Designing a nanobody against a bacterial DUF427 domain-containing protein

Target, the DUF427 domain-containing protein: MTLELDVSEVSMSSGQSQDVPTEVSHKRVRAYLRGGLVADTRRPVLVWEHQHYPTYYLPAEDVLARLEPTGATRRSGRLGDGTVYDVRAGEAVAEAAAIGYPESPVPELRGLVRIAWEAMDHWFEEDEPVYVHPRDPHKRVDVLASSRHVVVRIGDVVVADSHRPHILFETGLPPRYYLPITDVRIDLLRPSDHRTQCPYKGTASYWDVVIGDTEHAGIVWSYPVPLPESQKIAGLACFYDERVDITVDGEPQQRPRTPFSPAS

Starting nanobody, numbered sequentially along the chain: QVQLVESGGGLVQPGGSLRLSCAASGFTFGYLIMYWVRQAPGKGPEWLSHMLIPDGSTKYTDSVKGRFTISRDNAKNTLYLQMNSLKPDDTAVYYCVAIDPGKLDGEYWGQGTQVTVSS

The predicted pose of the binder on its target:
């Protein structure tokens, strides 16, 4: 048996309110499809359909591309019945790429259209490209140089030892310790083809750590060319702290898991 | 084609532990939300835990908080659920779910793995 996920069900399953938070943004938002301007608005609405980050809903009058109803309806318990559109910008068409909820139980969504992020080639906040999802105005990413002593261990093996970390503080997350590569046991690192992308930091490259005949896959990442707001972490190595033991100034740091993780 | 394959289910006595795995494949660059969902016989789905990839933000429902731990192997694109102090009420089919909010239809489900907690 397979269950279909409604985006609104995500909020319900977390034990959170049925609310769908919304916030009008003052940023100019533009979206492009194959060089054609699809939307240009100074009144985008940030909508949190899940707990992690918002999406943009745009006033329908600010969508410059043609929205052509597909005849399909997509239901959402919290958002209502959605009308699905193809998005046409000149000769370019993104099929089933937009949705509107004209009778939504969330009044703020009425008259707005969501365009699937991945259906567009480029998104801009003001004149800066934005990747993956909108920046959350309530999330802060601080990268601060530090002289704290950070030691990273896998079992009994020290894999990094630094007195010059850059510590990244991000709203709702535990600190991340970005270490100069010269303070890392690079002899234990093997490159990985795995890549991820973050709208605040850019594209991450990954490494495995090999100790003896044991491989610890993908537990080191780095941003070789980070986005400007995170430029201080460029080329620094960060360990995935749920798989390593980190001490800071001699004090063990709790892994970002519950205190009842099994002894293994 | 996105695929999710769960494993690690089985029969366990009350108070025991199990570790479930979810191997994900067919993903491109993306910012995904990964979930564990269970469905007990005759009950609706219960969304247990989720993690934002790659940044590692995690949330748990009250019924499993303190007993279950979600984690991820970045290089293998594999999600784990460590289940401790298992109770008969934890008996269910456990599903791995991936959500790509960048798509309108970016919801992907595994086939599920059975966990049975019984003496």
């Amino acid at each position: 048996m397979t269950l279909e996920l409604d985006v609104s069900e995500v909020s319900m399953s977390s034990g959170q309110s049925q609310d769908v938070p919304t916030e009008v943004s003052h940023k100019r938002v533009r979206a492009y499809l194959r060089g054609g301007l699809v939307a240009d608005t100074r009144r985008p609405v940030l909508v949190w359909e899940h707990q992690h980050y918002p999406t943009y809903y745009l006033p329908a009058e600010d969508v410059l591309a043609r929205l052509e109803p597909t005849g399909a309806t997509r239901r959402s318990g919290r958002l209502g019945d959605g009308t699905v559109y193809d998005v046409r910008a000149g000769e370019a068409v993104a099929e089933a790429a937009a949705i509107g909820y004209p009778e939504s139980p969330v009044p703020e969504l009425r008259g707005l259209v969501r365009i699937a992020w991945e259906a567009m080639d480029h998104w801009f906040e003001e004149d800066e490209p934005v990747y993956v999802h909108p920046r959350d105005p309530h999330k802060r990413v601080d990268v601060l140089a530090s002289s704290r002593h950070v030691v990273v261990r896998i079992g009994d093996v020290v894999v990094a030892d630094s007195h010059r970390p850059h510590i990244l503080f991000e709203t709702g997350l535990p600190p991340r310790y970005y270490l100069p590569i010269t303070d890392v046991r690079i002899d234990l690192l093997r490159p990985s083809d795995h890549r991820t992308q973050c709208p605040y930091k850019g594209t991450a490259s990954y490494w495995d750590v090999v100790i003896g005949d044991t491989e610890h896959a993908g537990i080191v990442w780095s941003y070789p060319v980070p986005l400007p707001e995170s430029q201080k972490i460029a080329g620094l190595a960060c360990f995935y702290d749920e798989r390593v033991d980190i001490t800071v100034d001699g004090e063990p740091q709790q892994r970002p898991r519950t205190p009842f993780s099994p002894a293994s | 084609q996105v695929q999710l394959v769960e494993s690690g289910g089985g029969l366990v006595q009350p108070g025991g532990s199990l570790r479930l795995s979810c191997a994900a494949s067919g993903f491109t660059f993306g910012y995904l939300i990964m979930y564990w969902v269970r469905q007990a016989p005759g009950k609706g789905p219960e969304w247990l835990s989720h993690m934002l990839i790659p940044d590692g933000s995690t949330k748990y429902t009250d019924s499993v908080k303190g007993r279950f731990t979600i984690s991820r192997d970045n290089a293998k694109n594999t999600l784990y659920l460590q289940m401790n102090s298992l109770k008969p009420d934890d008996t269910a089919v456990y599903y791995c779910v991936a959500i790509d909010p960048g798509k309108l239809d970016g919801e992907y489900w595994g086939q599920g793995t059975q966990v049975t907690v019984s003496s």

Every structure and binding effect described here is a computational prediction, not a measurement.

1. What happens when the binder takes p.Tyr31Trp in CDR1 and p.Leu104Val in CDR3? Result: computed binding goes down sharply. Tyr31 originally lies against target Tyr53, Val132, His133, Gln197 and Cys198, while Leu104 fills a largely nonpolar patch around target Ala97, Ala98 and Ile99. The mutant cannot be placed reliably, so neither the larger ring nor the shorter side chain can be singled out.

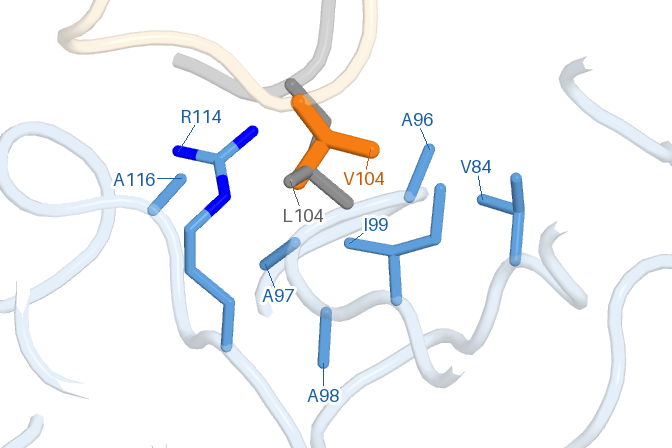
Binder p.Leu104Val near target Ala97, Ala98 and Ile99, with the old side chain gray, the new one orange and target residues blue. Throughout, dashed lines are the polar contacts of just the one model drawn; the discussion ignores those that don't recur across predictions.

2. How does the starting design respond to p.Tyr31Lys and p.Tyr35Glu, both in CDR1? Result: the predicted effect is negative. The binder docks differently. Glu35 hydrogen-bonds to target His52, where Tyr35 had no lasting contact, but Lys31 holds none of its predecessor's partners. That loss may outweigh the new bond.

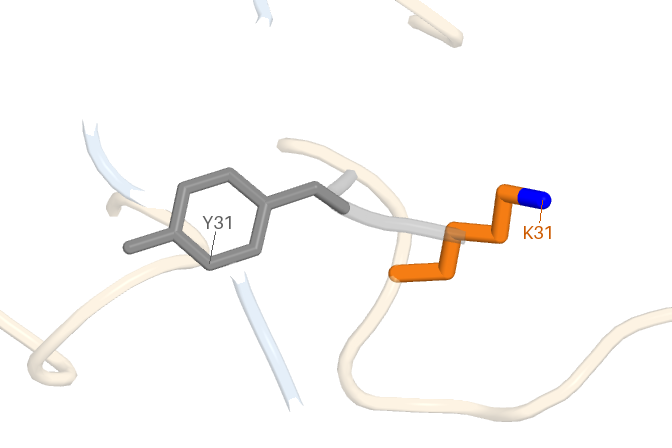
Binder p.Tyr31Lys, with the old binder laid onto the new pose and no target residue close enough to draw.

3. What comes of p.Asp55Tyr in CDR2 with p.Gly102Val in CDR3? Result: there is a large drop in computed binding, and no dependable pose. Replacing Asp55 removes a negative charge near target Glu170, which should help in principle. Gly102, however, bonds backbone to backbone with Trp117 and Glu118 in a target helix, and a branched valine might hinder so close an approach.

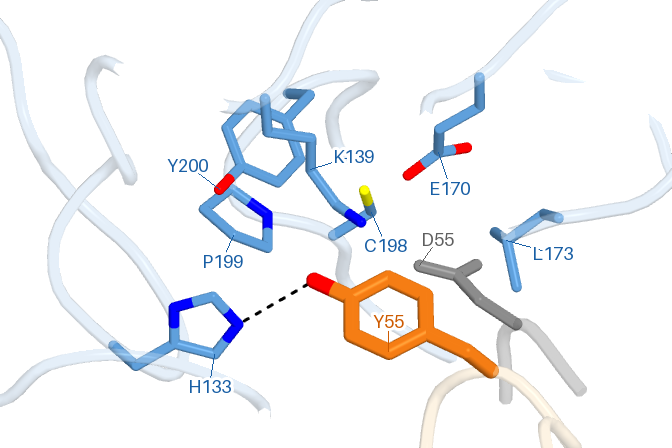
Binder p.Asp55Tyr near target Lys139, Glu170 and Leu173.

4. What do p.Gly30Leu in CDR1 and p.Leu104Ile in CDR3 do? Result: computed binding goes up, making this the best design so far. Leu30 grazes target His194, Arg195 and Thr196, where glycine had no regular partner. Ile104 stays on target Ala97, Ala98, Ile99 and Ala116, trading contact with target Arg114 for a backbone hydrogen bond to target Arg74. The pose shifts, costing binder Lys103 its salt bridge to target Glu118 and binder Tyr31 some packing. A better nonpolar fit at either mutated site may explain the gain.

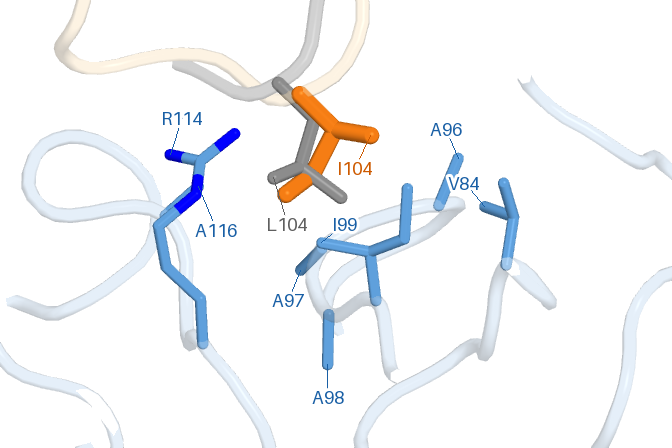
Binder p.Leu104Ile among target Val84, Ala97, Ala98, Ile99 and Ala116.

5. With Leu30 and Ile104 carried forward, how do p.Tyr31Gly and p.Gly102Asn fare? Result: the predicted effect is strongly negative, and the docking is uncertain. Tyr31 had been touching target Val132 and hydrogen-bonding to the backbone of target Gln197, and glycine has no side chain to do that work. Asn102 also adds bulk where the binder's backbone meets target Trp117 and Glu118.

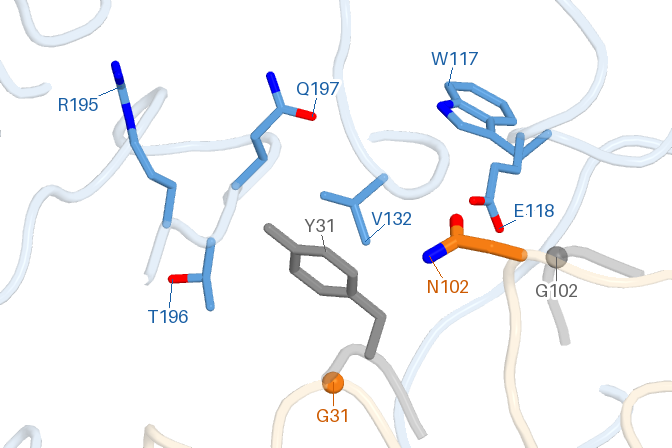
Binder p.Gly102Asn and p.Tyr31Gly near target Trp117, Glu118, Val132 and Gln197.

6. What follows from two conservative CDR1 mutations, p.Ile33Leu and p.Tyr35Phe? Result: computed binding goes down steeply. Leu33 meets target His50 and His52 just as isoleucine did, while position 35 exchanges a faint contact with target His50 for packing against target Val10. In the shifted pose, binder Pro101 leaves target His50, though binder Lys59 reaches target Gln51. These contacts do not explain so large a loss.

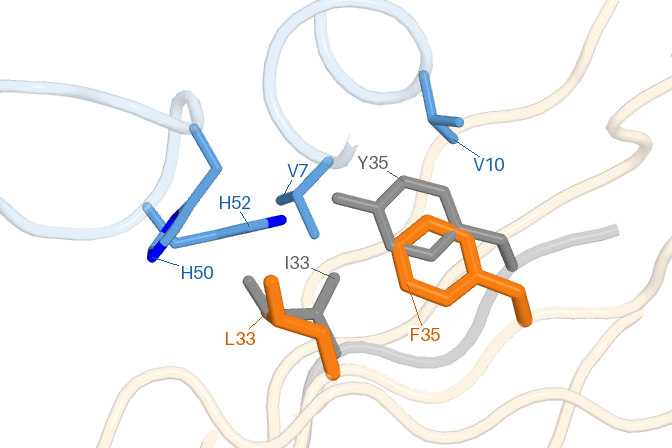
Binder p.Ile33Leu and p.Tyr35Phe with target Val10, His50 and His52.

7. How does the design take to p.Pro54Arg in CDR2 and p.Asp100Asn in CDR3? Result: the predicted effect is positive, and this becomes the best design so far. Pro54 rested against target Thr196, whereas the longer Arg54 hydrogen-bonds to target His133. Asp100 held a negative charge beside target Glu118, and the neutral amide of Asn100 hydrogen-bonds to it instead. Either change could drive the gain, which comes even though a pose shift breaks the bond from binder Ile104 to target Arg74.

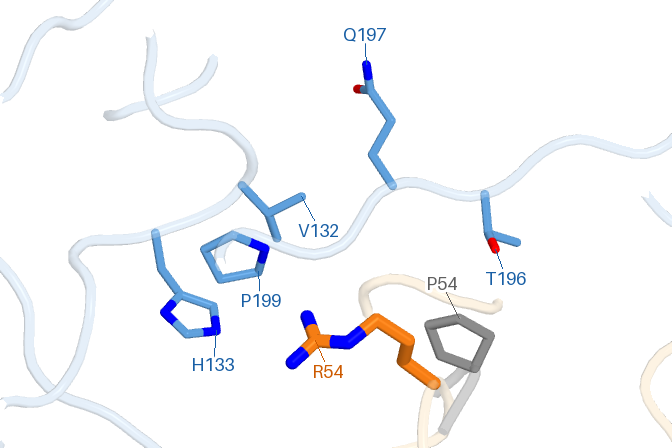
Binder p.Pro54Arg near target Val132, His133 and Thr196.

8. With Arg54 and Asn100 also in place, what do p.Tyr31Glu and the CDR2 mutation p.Leu52Val bring? Result: computed binding falls a long way, leaving no trustworthy pose. Tyr31 had been against target Val132, and Leu52 against target His52 and Tyr53. Glu31 may be repelled by nearby target Glu118, and valine, which branches close to the backbone, may fit poorly beside the two rings.

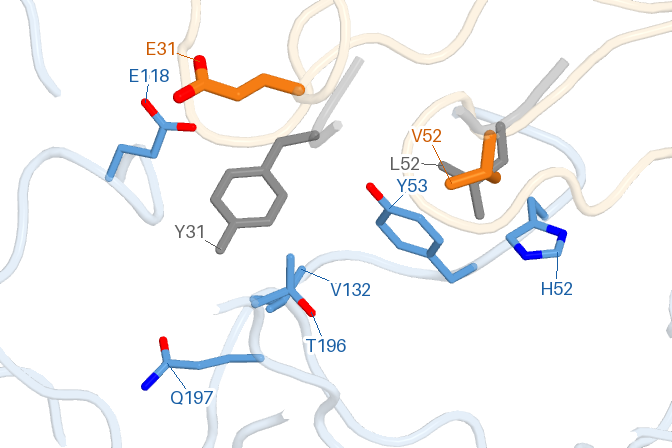
Binder p.Tyr31Glu and p.Leu52Val near target His52, Tyr53, Glu118 and Val132.

9. What is the effect of p.Ile33Val with p.Met51Arg in CDR2? Result: predicted binding goes down markedly, and the complex cannot be modelled with confidence. Valine offers less surface than Ile33 to the target loop bearing His50 and His52. Met51 only brushed target His52, so a long, charged replacement might do its harm by disturbing the binder itself.

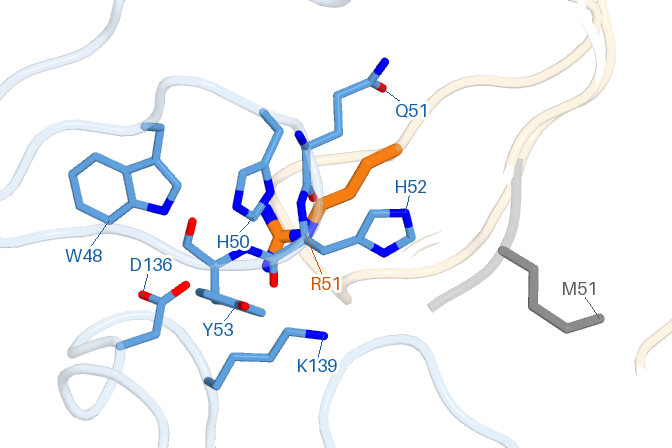
Binder p.Met51Arg, laid onto the earlier design's pose, near target His50, Gln51, His52 and Tyr53.

10. Where do p.Ile33Thr and p.Leu52Ile lead? Result: they have a large negative predicted effect. The smaller, polar Thr33 gives up target His50 and His52 and only skims target Tyr53. Ile52 keeps target His52 but loses target Tyr53. The pose moves, adding some CDR3 packing and shedding framework contacts. A looser hold on this ring-rich target loop is a plausible cause.

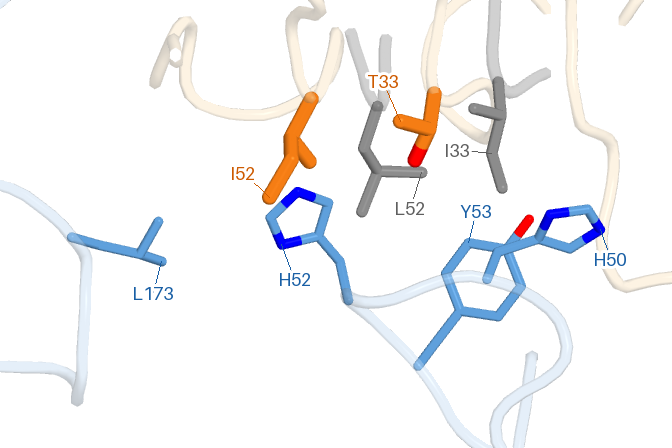
Binder p.Leu52Ile and p.Ile33Thr beside target His50, His52 and Tyr53.

11. What about p.Leu52Phe paired with p.Gly102Asn? Result: computed binding is essentially unchanged, so the best design so far stays. Phe52 meets target His52 and Tyr53, as leucine did. Asn102 preserves the backbone bonds to target Trp117 and Glu118 and adds hydrogen bonds to target Tyr53 and the backbone of target Val132. Contacts lost as the pose shifts, including packing between binder His50 and target His52, may offset this. Glycine is evidently not essential at 102, which casts suspicion on Gly31 in round 5.

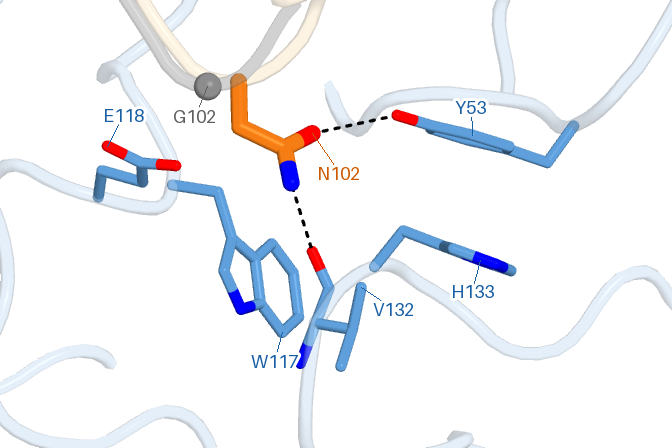
Binder p.Gly102Asn among target Tyr53, Trp117, Glu118 and Val132.

12. How do p.Ile33Pro and p.Asn100Pro play out? Result: down goes computed binding, by a wide margin, with no reliable placement. Ile33 had been nestled against target His50 and His52, and Asn100 bonded to target Glu118. Proline cannot donate a hydrogen bond and restricts the backbone, so it could distort either binder loop.

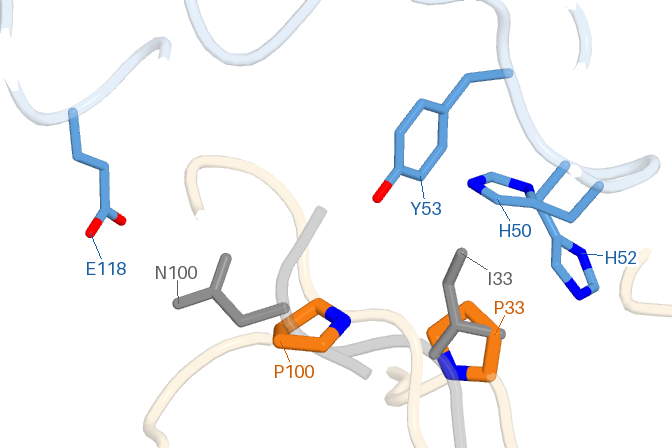
Binder p.Ile33Pro and p.Asn100Pro near target His50, His52 and Glu118.

13. What happens with p.Tyr31Gly and p.Asn100Asp? Result: the predicted effect is heavily negative, and the pose is again unresolved. Glycine removes the ring that touched target Val132, while aspartate puts a like charge back beside target Glu118 in place of a hydrogen bond donor. Earlier designs dock with Asp100, so that charge is probably not the whole explanation.

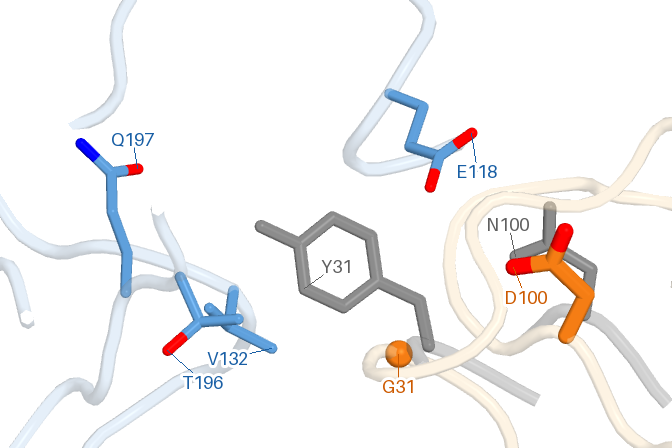
Binder p.Tyr31Gly and p.Asn100Asp near target Glu118 and Val132.

14. How does the design respond to p.Tyr31Asn and p.Leu52Ala? Result: computed binding goes up, and both mutations are kept. Asn31 trades the tyrosine's contact with target Val132 for a hydrogen bond to target Glu118. Ala52 retains target His52 but releases target Tyr53, which binder Ile33 picks up as the pose shifts. Binder Arg54 drops its bond to target His133, lies against target Val132 and bonds to the backbone of target Gln197. The smaller side chains may let their neighbours settle in, though neither mutation is tested alone.

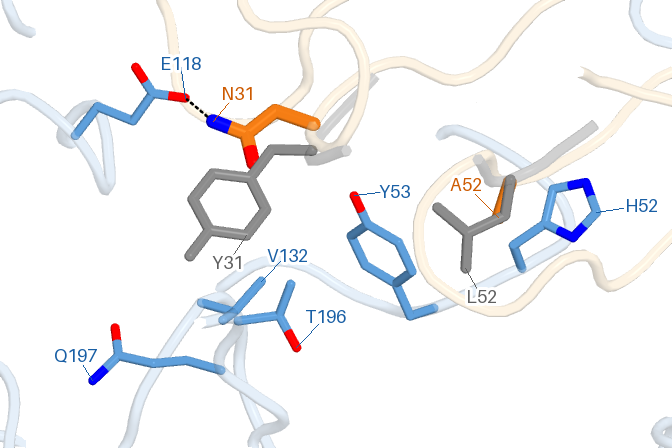
Binder p.Tyr31Asn and p.Leu52Ala near target His52, Tyr53, Glu118 and Val132.

The round 14 design is the best overall, with a confidently modelled interface and much stronger predicted binding than the start. It carries p.Gly30Leu, p.Tyr31Asn, p.Leu52Ala, p.Pro54Arg, p.Asp100Asn and p.Leu104Ile.

Final sequence: QVQLVESGGGLVQPGGSLRLSCAASGFTFLNLIMYWVRQAPGKGPEWLSHMAIRDGSTKYTDSVKGRFTISRDNAKNTLYLQMNSLKPDDTAVYYCVAINPGKIDGEYWGQGTQVTVSS

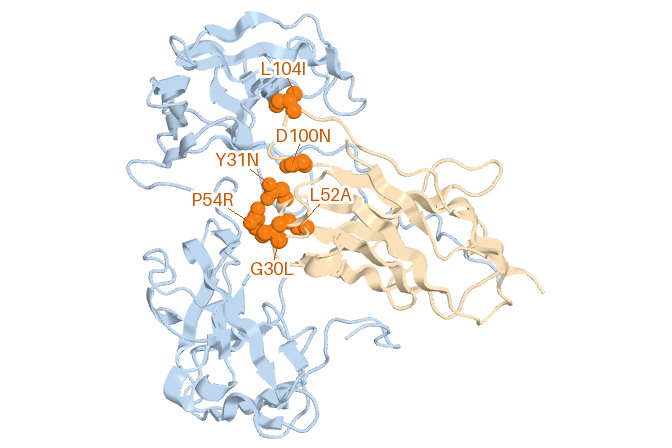
The final complex, with the target pale blue, the binder pale orange and side chains that differ from the start as orange spheres.

What does this target want from a binder? Since the mutations come in pairs, each preference is an inference. Around target Glu118, the predictions favor neutral hydrogen bond donors, Asn31 and Asn100, over acids. They also favor a CDR3 that lies close to the target: binder Pro101 and Lys103 bond through their backbones to target Arg114, and position 102, as glycine or asparagine, to target Trp117 and Glu118. Binder Ile104 supplies nonpolar bulk for target Val84, Ala97, Ala98, Ile99 and Ala116.

At the target loop from His50 to Tyr53, the predictions favor keeping binder Ile33, since every design that replaces it fares far worse, with binder His50 and a small Ala52 alongside. Leucine or phenylalanine also fits at 52. Near target Val132, Thr196 and Gln197, they favor a nonpolar Leu30 and a long, hydrogen-bonding Arg54.

The predictions argue against glycine, tryptophan or a charge at binder position 31, valine or isoleucine at 52, proline at 100 and valine at 102 or 104, although some of these may owe their showing to the accompanying mutation.